Target, the copper A binding domain-containing protein of cytochrome oxidase subunit II from Acidobacteriota: MRTMCLPRLTLRTTVLFAALLWPIRLDFSAQAAASQPSKIKVDILAERFRFTPDQIRVRRGATVEFHLESDDTDHGFRIVGTDVDRIIPKRGRGAIDVAFTPEHAGRYTFECSKLCGAGHEFMHGELIVEE

Starting antibody Fv: VH: QVQLVQSGGGVVQPRRSLRLSCAASGFTVSRYYMHWVRQAPGKGLEWVAVIPNNGGNKYYADSVKGRFTVSRDNSKNTLYLQMNSLRAEDTSVYYCARSLYVVVFDNHRTHYFDTWGQGTLVTVSS VL: QPVLTQPPSASGSPGQRVTISCSGSSSNIGALFVNWYQQLPGTAPKLLIYSDSRRASGVPDRFSGSKSGTSASLAISGLQSEDEAVYYCAASDSSLPNSVVFGGGTKLTVL

In silico complex, binder last:
Amino acid sequence: MRTMCLPRLTLRTTVLFAALLWPIRLDFSAQAAASQPSKIKVDILAERFRFTPDQIRVRRGATVEFHLESDDTDHGFRIVGTDVDRIIPKRGRGAIDVAFTPEHAGRYTFECSKLCGAGHEFMHGELIVEE
Amino acid sequence: QVQLVQSGGGVVQPRRSLRLSCAASGFTVSRYYMHWVRQAPGKGLEWVAVIPNNGGNKYYADSVKGRFTVSRDNSKNTLYLQMNSLRAEDTSVYYCARSLYVVVFDNHRTHYFDTWGQGTLVTVSS
Amino acid sequence: QPVLTQPPSASGSPGQRVTISCSGSSSNIGALFVNWYQQLPGTAPKLLIYSDSRRASGVPDRFSGSKSGTSASLAISGLQSEDEAVYYCAASDSSLPNSVVFGGGTKLTVL
């Protein structure tokens, strides 16, 4: 009268195995989906004559939220070939936030768009957008 | 002109403490990630610690975690490494380094050290 | 603990081309960037290459870096006697935030 194996083990094991396998498969799928972020925050410091960081790699369709500040003078922030063109206030005058969602894979140049001195034309960075 | 000048090394007995200094000129130390790297005699480079620019978490190598503390004094533009409970295996030349970095995808960073201090020797011996 | 593996030594004659390898994994070299440092005898390390292949300021163009998969390579063409040094590869690792992993170093001898 104590057949511990068949009804309780089968019911509990089937439910536990199905539940464990089901959540594990769903968890794997959810983990894969969660590895594709919808937005990315990037802090950029502008100074004569560099952006830090000057290279950023993202996936197509991710929204990049740039938080921009200067350690010296006013600078510009323009993403070439886009409508993004903003002024970064000089040190002590606050930061700006700029959002950009690239529609196409490829290499985007961002650059200083406000004259800031002799090295101004070398002040570039790259946003590398992968499929 | 960007420069890092180090001081505070020397010979110290085990279980004692020592503080290393790294004075920066030509840049504001609190605007950069700053690192400590060490090199035991005749050995390779070993990363030790990082202090982020403004407001971030510090990180340490497992070999020093709980014993070493990285800090900075913005009024002196100086980076510090406080080394407590020193051991013979902590004997090394210690370098401070300024870090730049690139961003990959979701906030992963690759740090690279564009400026290094001259190094300071710490010898832990009984 | 992530590991970057380099040959312990390399050699070449003046004018020749030498390559130094660095082997890692998908969590460092594969996913992130590789950097290279030169350490002359008795001196601090100096940045040579960052972001896999970009030369640091003042580094001659006979130094070049490359990466394929989880391996990276430093090439030195037109080898000169002042190139005798220890060369380290380095990378960050996605499992260790804001840390840096160094290779064991390759001692280059100019014959």

All structures and binding outcomes here are computed predictions, and none comes from an assay. Binder residues are marked HC (heavy chain) or LC (light chain) and numbered sequentially along each chain, not by an antibody scheme. Unmarked residues belong to the target.

The site is a surface of strands and adjoining loops. In the starting design, CDR-H3 lies along the strand running from Gln55 to Arg59. HC Val103 forms backbone hydrogen bonds with Gln55 and Arg57, and its side chain rests against Val42, Pro53 and Ile56. HC Phe105 covers Arg57, Val58, Arg59 and Glu130. In CDR-H1, HC Arg31 forms salt bridges with Glu69 and Asp71, and HC Tyr32 hydrogen-bonds to Glu47 and Arg50. The light chain reaches Asp54, Gln55, Arg57 and Glu126.

## Design 1: HC T28R

With HC T28R, the binder is predicted to grip the target far better than the starting design does. HC Thr28, in CDR-H1, only grazes Arg91. The longer, positively charged arginine reaches Asp71 and forms a salt bridge. It also comes close to the like charge of Arg91, but the new ion pair appears to outweigh that cost. This design becomes the running best.

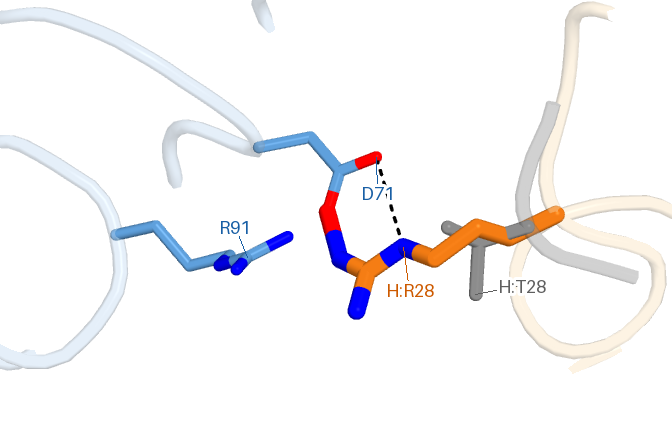
HC T28R beside Asp71 and Arg91, with the old side chain in gray, the new one in orange and target residues in blue. These views use one predicted model apiece and draw its polar contacts as dashes; only those that persist from model to model count as bonds in the text.

## Design 2: HC D114E + LC Y50R + LC R54Y

The binder carrying HC D114E + LC Y50R + LC R54Y outperforms the running best in predicted binding. HC Asp114, in CDR-H3, has no lasting target contact, whereas glutamate, one carbon longer, forms a salt bridge with Arg50. In the framework, LC Tyr50 only brushes Asp54, and its arginine replacement pairs with that carboxylate and hydrogen-bonds to Gln55. In CDR-L2, LC Arg54 rests against Gln55, and the tyrosine hydrogen-bonds to Glu126 instead.

Each mutation adds a plausible polar interaction, but their shares of the gain cannot be separated. All three are carried forward in the running best.

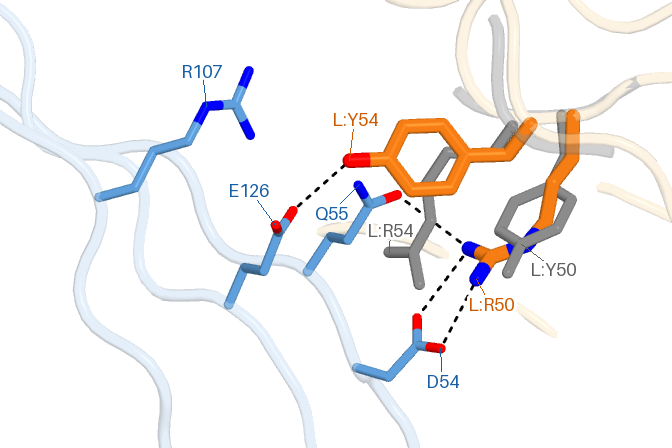
LC R54Y and LC Y50R with Asp54, Gln55, Arg107 and Glu126.

## Design 3: HC Y32I

Carrying HC Y32I, the binder forms a predicted interaction that is weaker than that of the running best. HC Tyr32 hydrogen-bonds to Glu47, while the shorter, branched isoleucine keeps no consistent contact with the target. HC Arg98 picks up a salt bridge with Glu47, which apparently does not compensate. The loss could reflect the missing hydroxyl, the missing ring or both. The tyrosine stays.

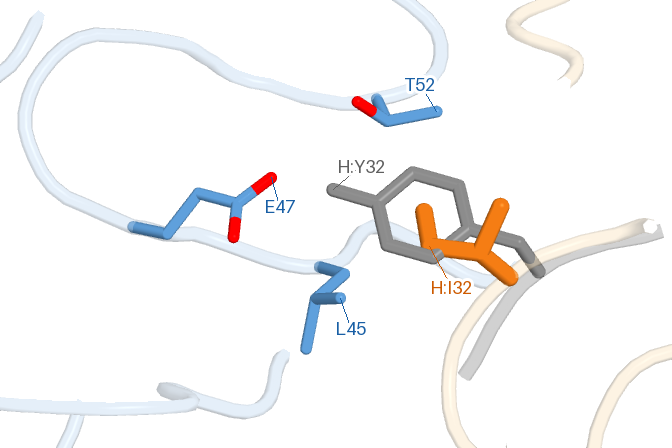
HC Y32I with Leu45, Glu47 and Thr52.

## Design 4: HC Y32E + LC S51N + LC Y54E

Predicted engagement of the target by the HC Y32E + LC S51N + LC Y54E variant falls far below that of the running best. The mutations replace three hydrogen-bonding residues: HC Tyr32 at Glu47 and, in CDR-L2, LC Ser51 at Gln55 and LC Tyr54 at Glu126. The variant cannot be placed reliably on the target, so its new contacts are unknown. Both glutamates would put negative charge near target carboxylates, making repulsion a reasonable guess, though no single mutation can be blamed. None is kept.

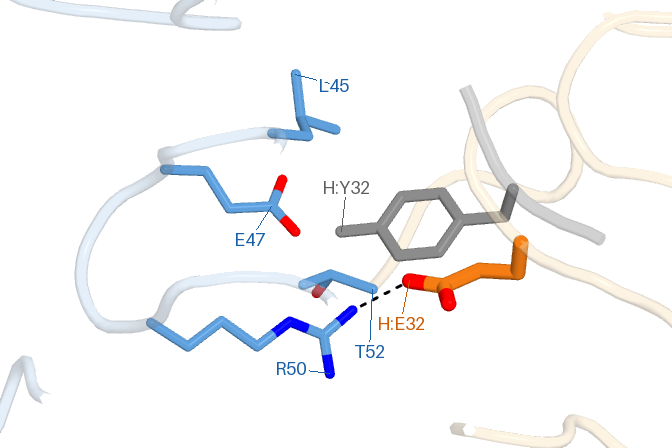
HC Y32E with Leu45, Glu47, Arg50 and Thr52.

## Design 5: HC Y32F

HC Y32F is evaluated for its effect on predicted binding, and the call is about neutral. Phenylalanine gives up the hydrogen bond to Glu47 and settles against Leu45. Set beside the isoleucine result, this suggests that an aromatic ring matters more than the hydroxyl here, perhaps because either ring can reach the target. The running best keeps HC Tyr32.

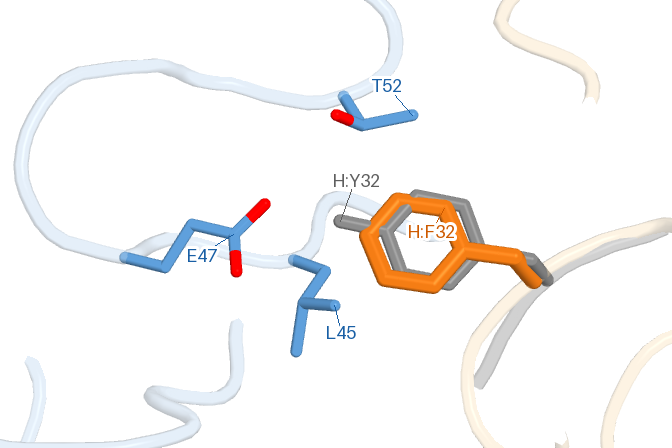
HC Y32F with Leu45, Glu47 and Thr52.

## Design 6: HC R28S

Once HC R28S is made, the modelled interaction is weakened relative to the running best. HC Arg28 pairs with Asp71 and lies against Arg91, while serine is too short to hold on to either. Removing the like charge near Arg91 does not seem to repay the lost salt bridge and packing. The mutation is dropped.

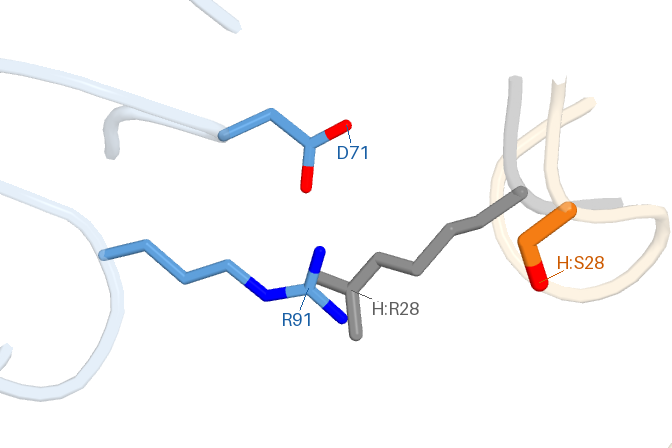
HC R28S with Asp71 and Arg91.

## Design 7: HC R28E

With HC R28E, the binder is expected to grip the target worse than the running best. Reversing the charge swaps the partners: glutamate forms a salt bridge with Arg91 and now has Asp71 as its like-charged neighbor. Elsewhere, HC Arg31 loses contact with Leu45 and HC Tyr101 gains contact with Thr52. The two ion pairs are apparently not interchangeable, and Asp71 looks like the more useful partner. HC Arg28 remains.

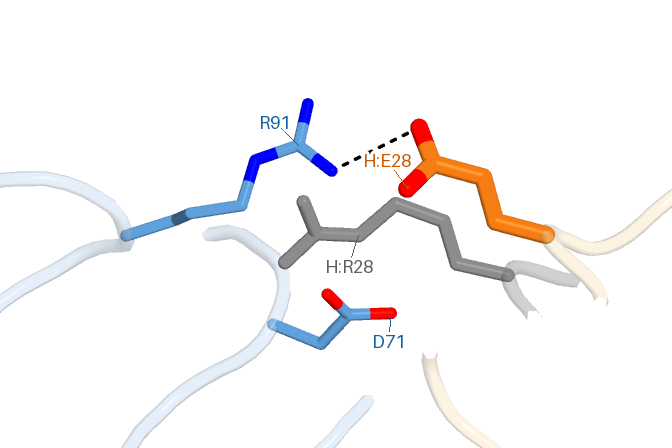
HC R28E with Asp71 and Arg91.

## Design 8: HC R31Y + HC V103I + HC Y112H

The binder carrying HC R31Y + HC V103I + HC Y112H underperforms the running best in predicted binding by a wide margin. Tyrosine at HC 31 keeps the contact with Leu45 and touches Asp71, but cannot replace the arginine's salt bridge with Glu69. Isoleucine at HC 103 preserves the backbone hydrogen bonds and the contacts with Val42 and Pro53, yet loses Ile56 despite being larger. Further along CDR-H3, histidine at HC 112 gives up the tyrosine's faint contact with Asp54.

The lost ion pair and the altered hydrophobic fit are both plausible causes. All three mutations are discarded.

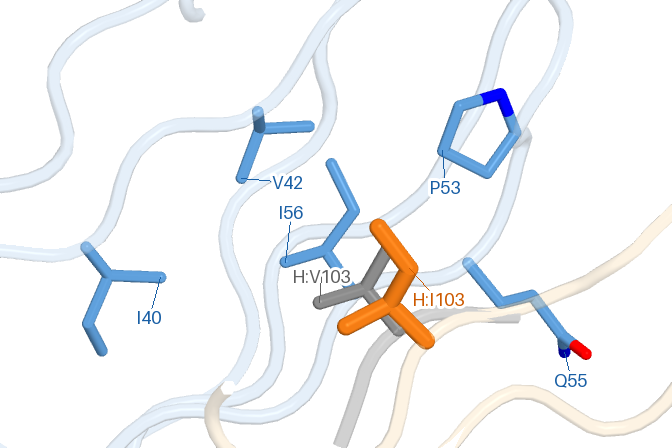
HC V103I with Ile40, Val42, Pro53, Gln55 and Ile56.

## Design 9: HC L100Y + HC Y101D + HC V103I

Carrying HC L100Y + HC Y101D + HC V103I, the binder forms a predicted interaction far weaker than that of the running best. HC Leu100 only skims Arg50 and Thr52, whereas tyrosine lies against both and hydrogen-bonds to Arg50. Next door, HC Tyr101 rests on Pro53, and the small, charged aspartate makes only glancing contact with Thr52 and Pro53. HC Ile103 again misses Ile56, and this time also loses the backbone hydrogen bond to Gln55.

CDR-H3 seems to sit less well along the target strand despite the added contacts at HC 100. HC V103I now appears in two much poorer designs, which makes it suspect, although it is not tested alone. The running best is unchanged.

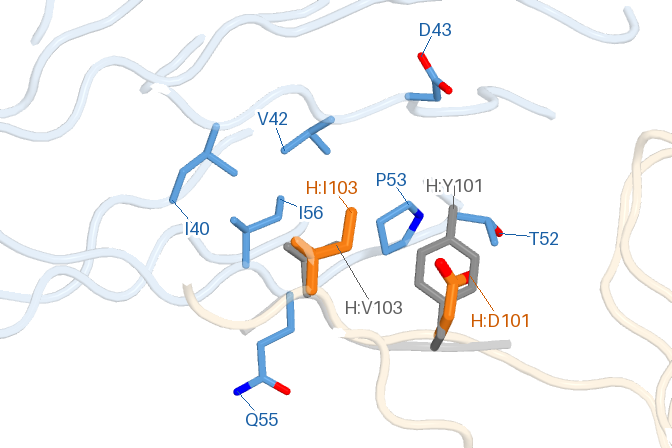
HC V103I and HC Y101D with Ile40, Val42, Asp43, Thr52, Pro53, Gln55 and Ile56.

## Design 10: HC V102K

Modelled engagement of the target by the HC V102K variant drops sharply from that of the running best. HC Val102 sits against Gln55, just before the residue that pairs with the target backbone. The lysine variant yields no trustworthy binding geometry, so there are no new contacts to explain the result. A long, charged side chain may fit poorly here, or the loop may need the strand-favoring shape of valine. The valine stays.

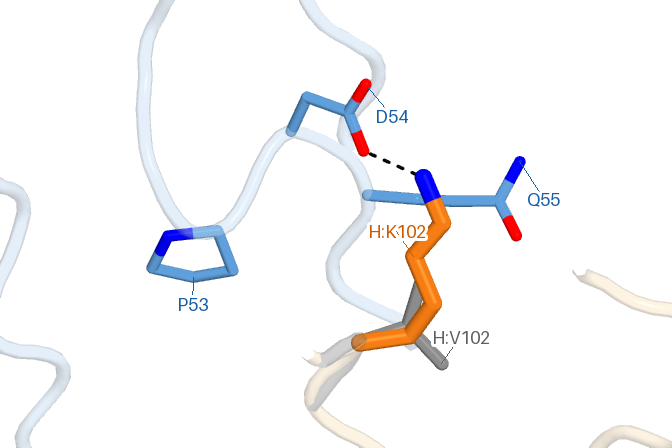
HC V102K with Pro53, Asp54 and Gln55.

## Design 11: HC R28G

HC R28G is assessed against the running best, and the predicted effect on binding is unfavorable. Glycine has no side chain to reach Asp71 or Arg91, and a new contact between HC Tyr101 and Thr52 does not make up the difference. Threonine, serine, glutamate and glycine all trail arginine at this position, consistent with a preference for a long, positive side chain that reaches Asp71. HC Arg28 is retained.

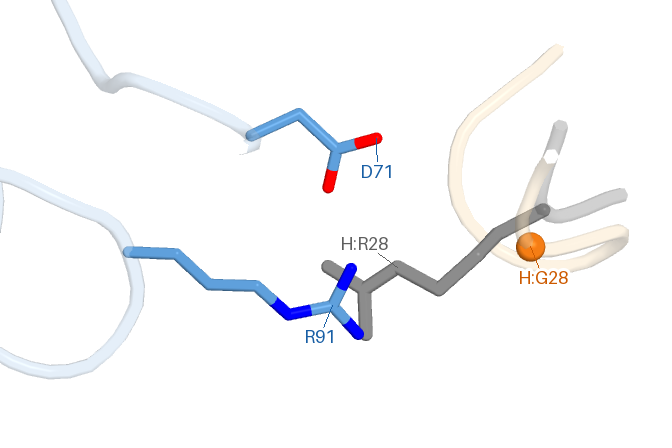
HC R28G with Asp71 and Arg91.

## Design 12: HC L100A

Once HC L100A is made, the predicted interaction is preserved at about the level of the running best. The leucine's contacts with Arg50 and Thr52 are marginal, and alanine still grazes Arg50. HC Val104 also loses contact with Arg57, at no evident cost. The bulk of HC Leu100 seems to contribute little, but removing it brings no gain, so the mutation is not carried forward.

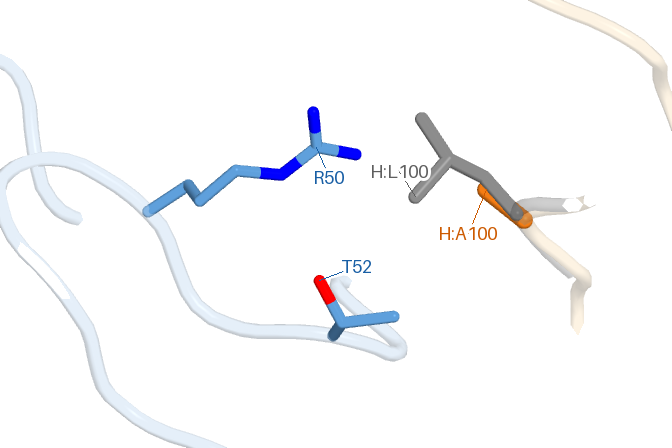
HC L100A with Arg50 and Thr52.

## Design 13: HC Y101G + LC F33Y + LC Y54F

With HC Y101G + LC F33Y + LC Y54F, the binder is predicted to grip the target far worse than the running best. Glycine at HC 101 removes the ring that covers Pro53, leaving only a trace of contact, and may loosen the loop. In CDR-L1, LC Phe33 rests against Arg57, and the tyrosine hydrogen-bonds to it instead. Phenylalanine at LC 54 loses the hydrogen bond to Glu126 and merely brushes Gln55. HC Tyr32 gains a contact with Thr52.

Both designs that remove HC Tyr101 fare much worse, which hints that its ring matters, but each carries other mutations. None of these three is kept.

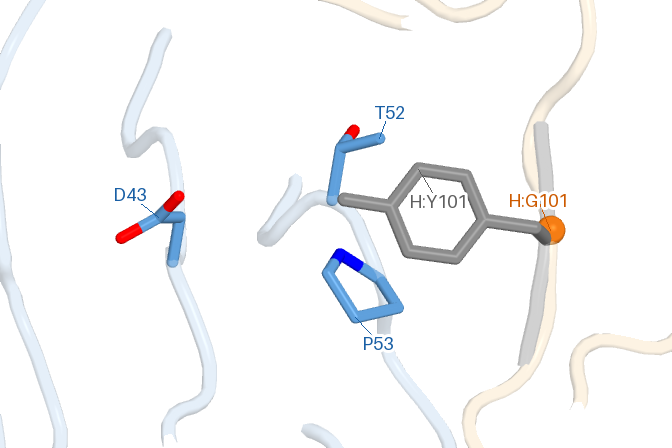
HC Y101G with Asp43, Thr52 and Pro53.

## Design 14: HC V104E

The binder carrying HC V104E far outperforms the running best in predicted binding. HC Val104, in CDR-H3, offers only a nonpolar surface to Arg57, whereas glutamate meets its positive charge with a salt bridge. The surroundings adjust too: LC Phe33 gains contact with Ile128 and LC Tyr54 gains a hydrogen bond to Arg107, while HC Phe105 loses its backbone hydrogen bond to Arg57. The new ion pair is the likeliest source of the gain, perhaps helped by the added light chain contacts. The mutation is kept.

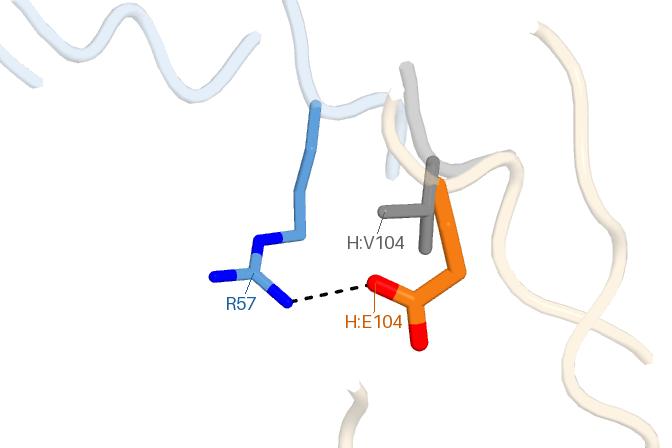
HC V104E with Arg57.

## The resulting binder

Design 14 is the best overall, combining HC T28R + HC V104E + HC D114E + LC Y50R + LC R54Y. It is predicted to bind far better than the starting design, and its interface is modelled with confidence.

Final sequence: VH: QVQLVQSGGGVVQPRRSLRLSCAASGFRVSRYYMHWVRQAPGKGLEWVAVIPNNGGNKYYADSVKGRFTVSRDNSKNTLYLQMNSLRAEDTSVYYCARSLYVVEFDNHRTHYFETWGQGTLVTVSS VL: QPVLTQPPSASGSPGQRVTISCSGSSSNIGALFVNWYQQLPGTAPKLLIRSDSYRASGVPDRFSGSKSGTSASLAISGLQSEDEAVYYCAASDSSLPNSVVFGGGTKLTVL

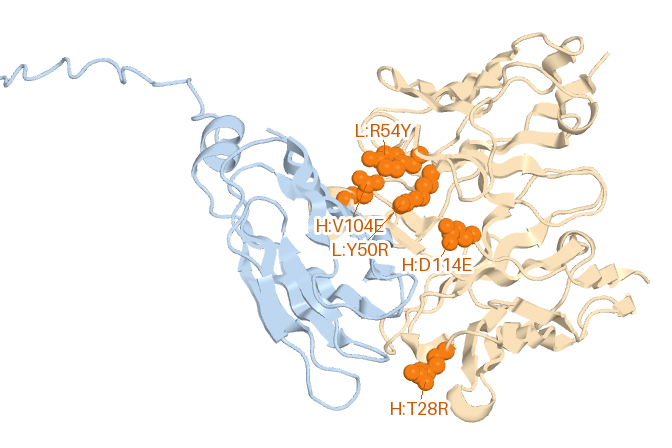
The whole final complex, with the target in pale blue, the binder in pale orange and side chains that differ from the start as orange spheres.

## What the predictions favor

The predictions favor long, charged side chains that reach opposite charges on the target. The clearest cases, each isolated by a single mutation, are HC Arg28 at Asp71 and HC Glu104 at Arg57. HC Glu114 at Arg50, LC Arg50 at Asp54 and LC Tyr54 at Glu126 are supported as a group. HC Arg31 adds salt bridges with Glu69 and Asp71.

At the center, the favored designs keep CDR-H3 paired with the target strand. HC Tyr101 covers Pro53, HC Val102 meets Gln55, HC Val103 fits against Val42, Pro53 and Ile56, and HC Phe105 lies over Arg57 to Arg59. HC 32 does best with an aromatic ring, either tyrosine or phenylalanine, while HC 100 tolerates alanine.

The predictions argue against short or acidic residues at HC 28, isoleucine at HC 32 and lysine at HC 102. On weaker evidence from combined mutations, they also discourage losing HC Arg31 or HC Tyr101, enlarging HC Val103, and placing glutamate opposite Glu47 or Glu126.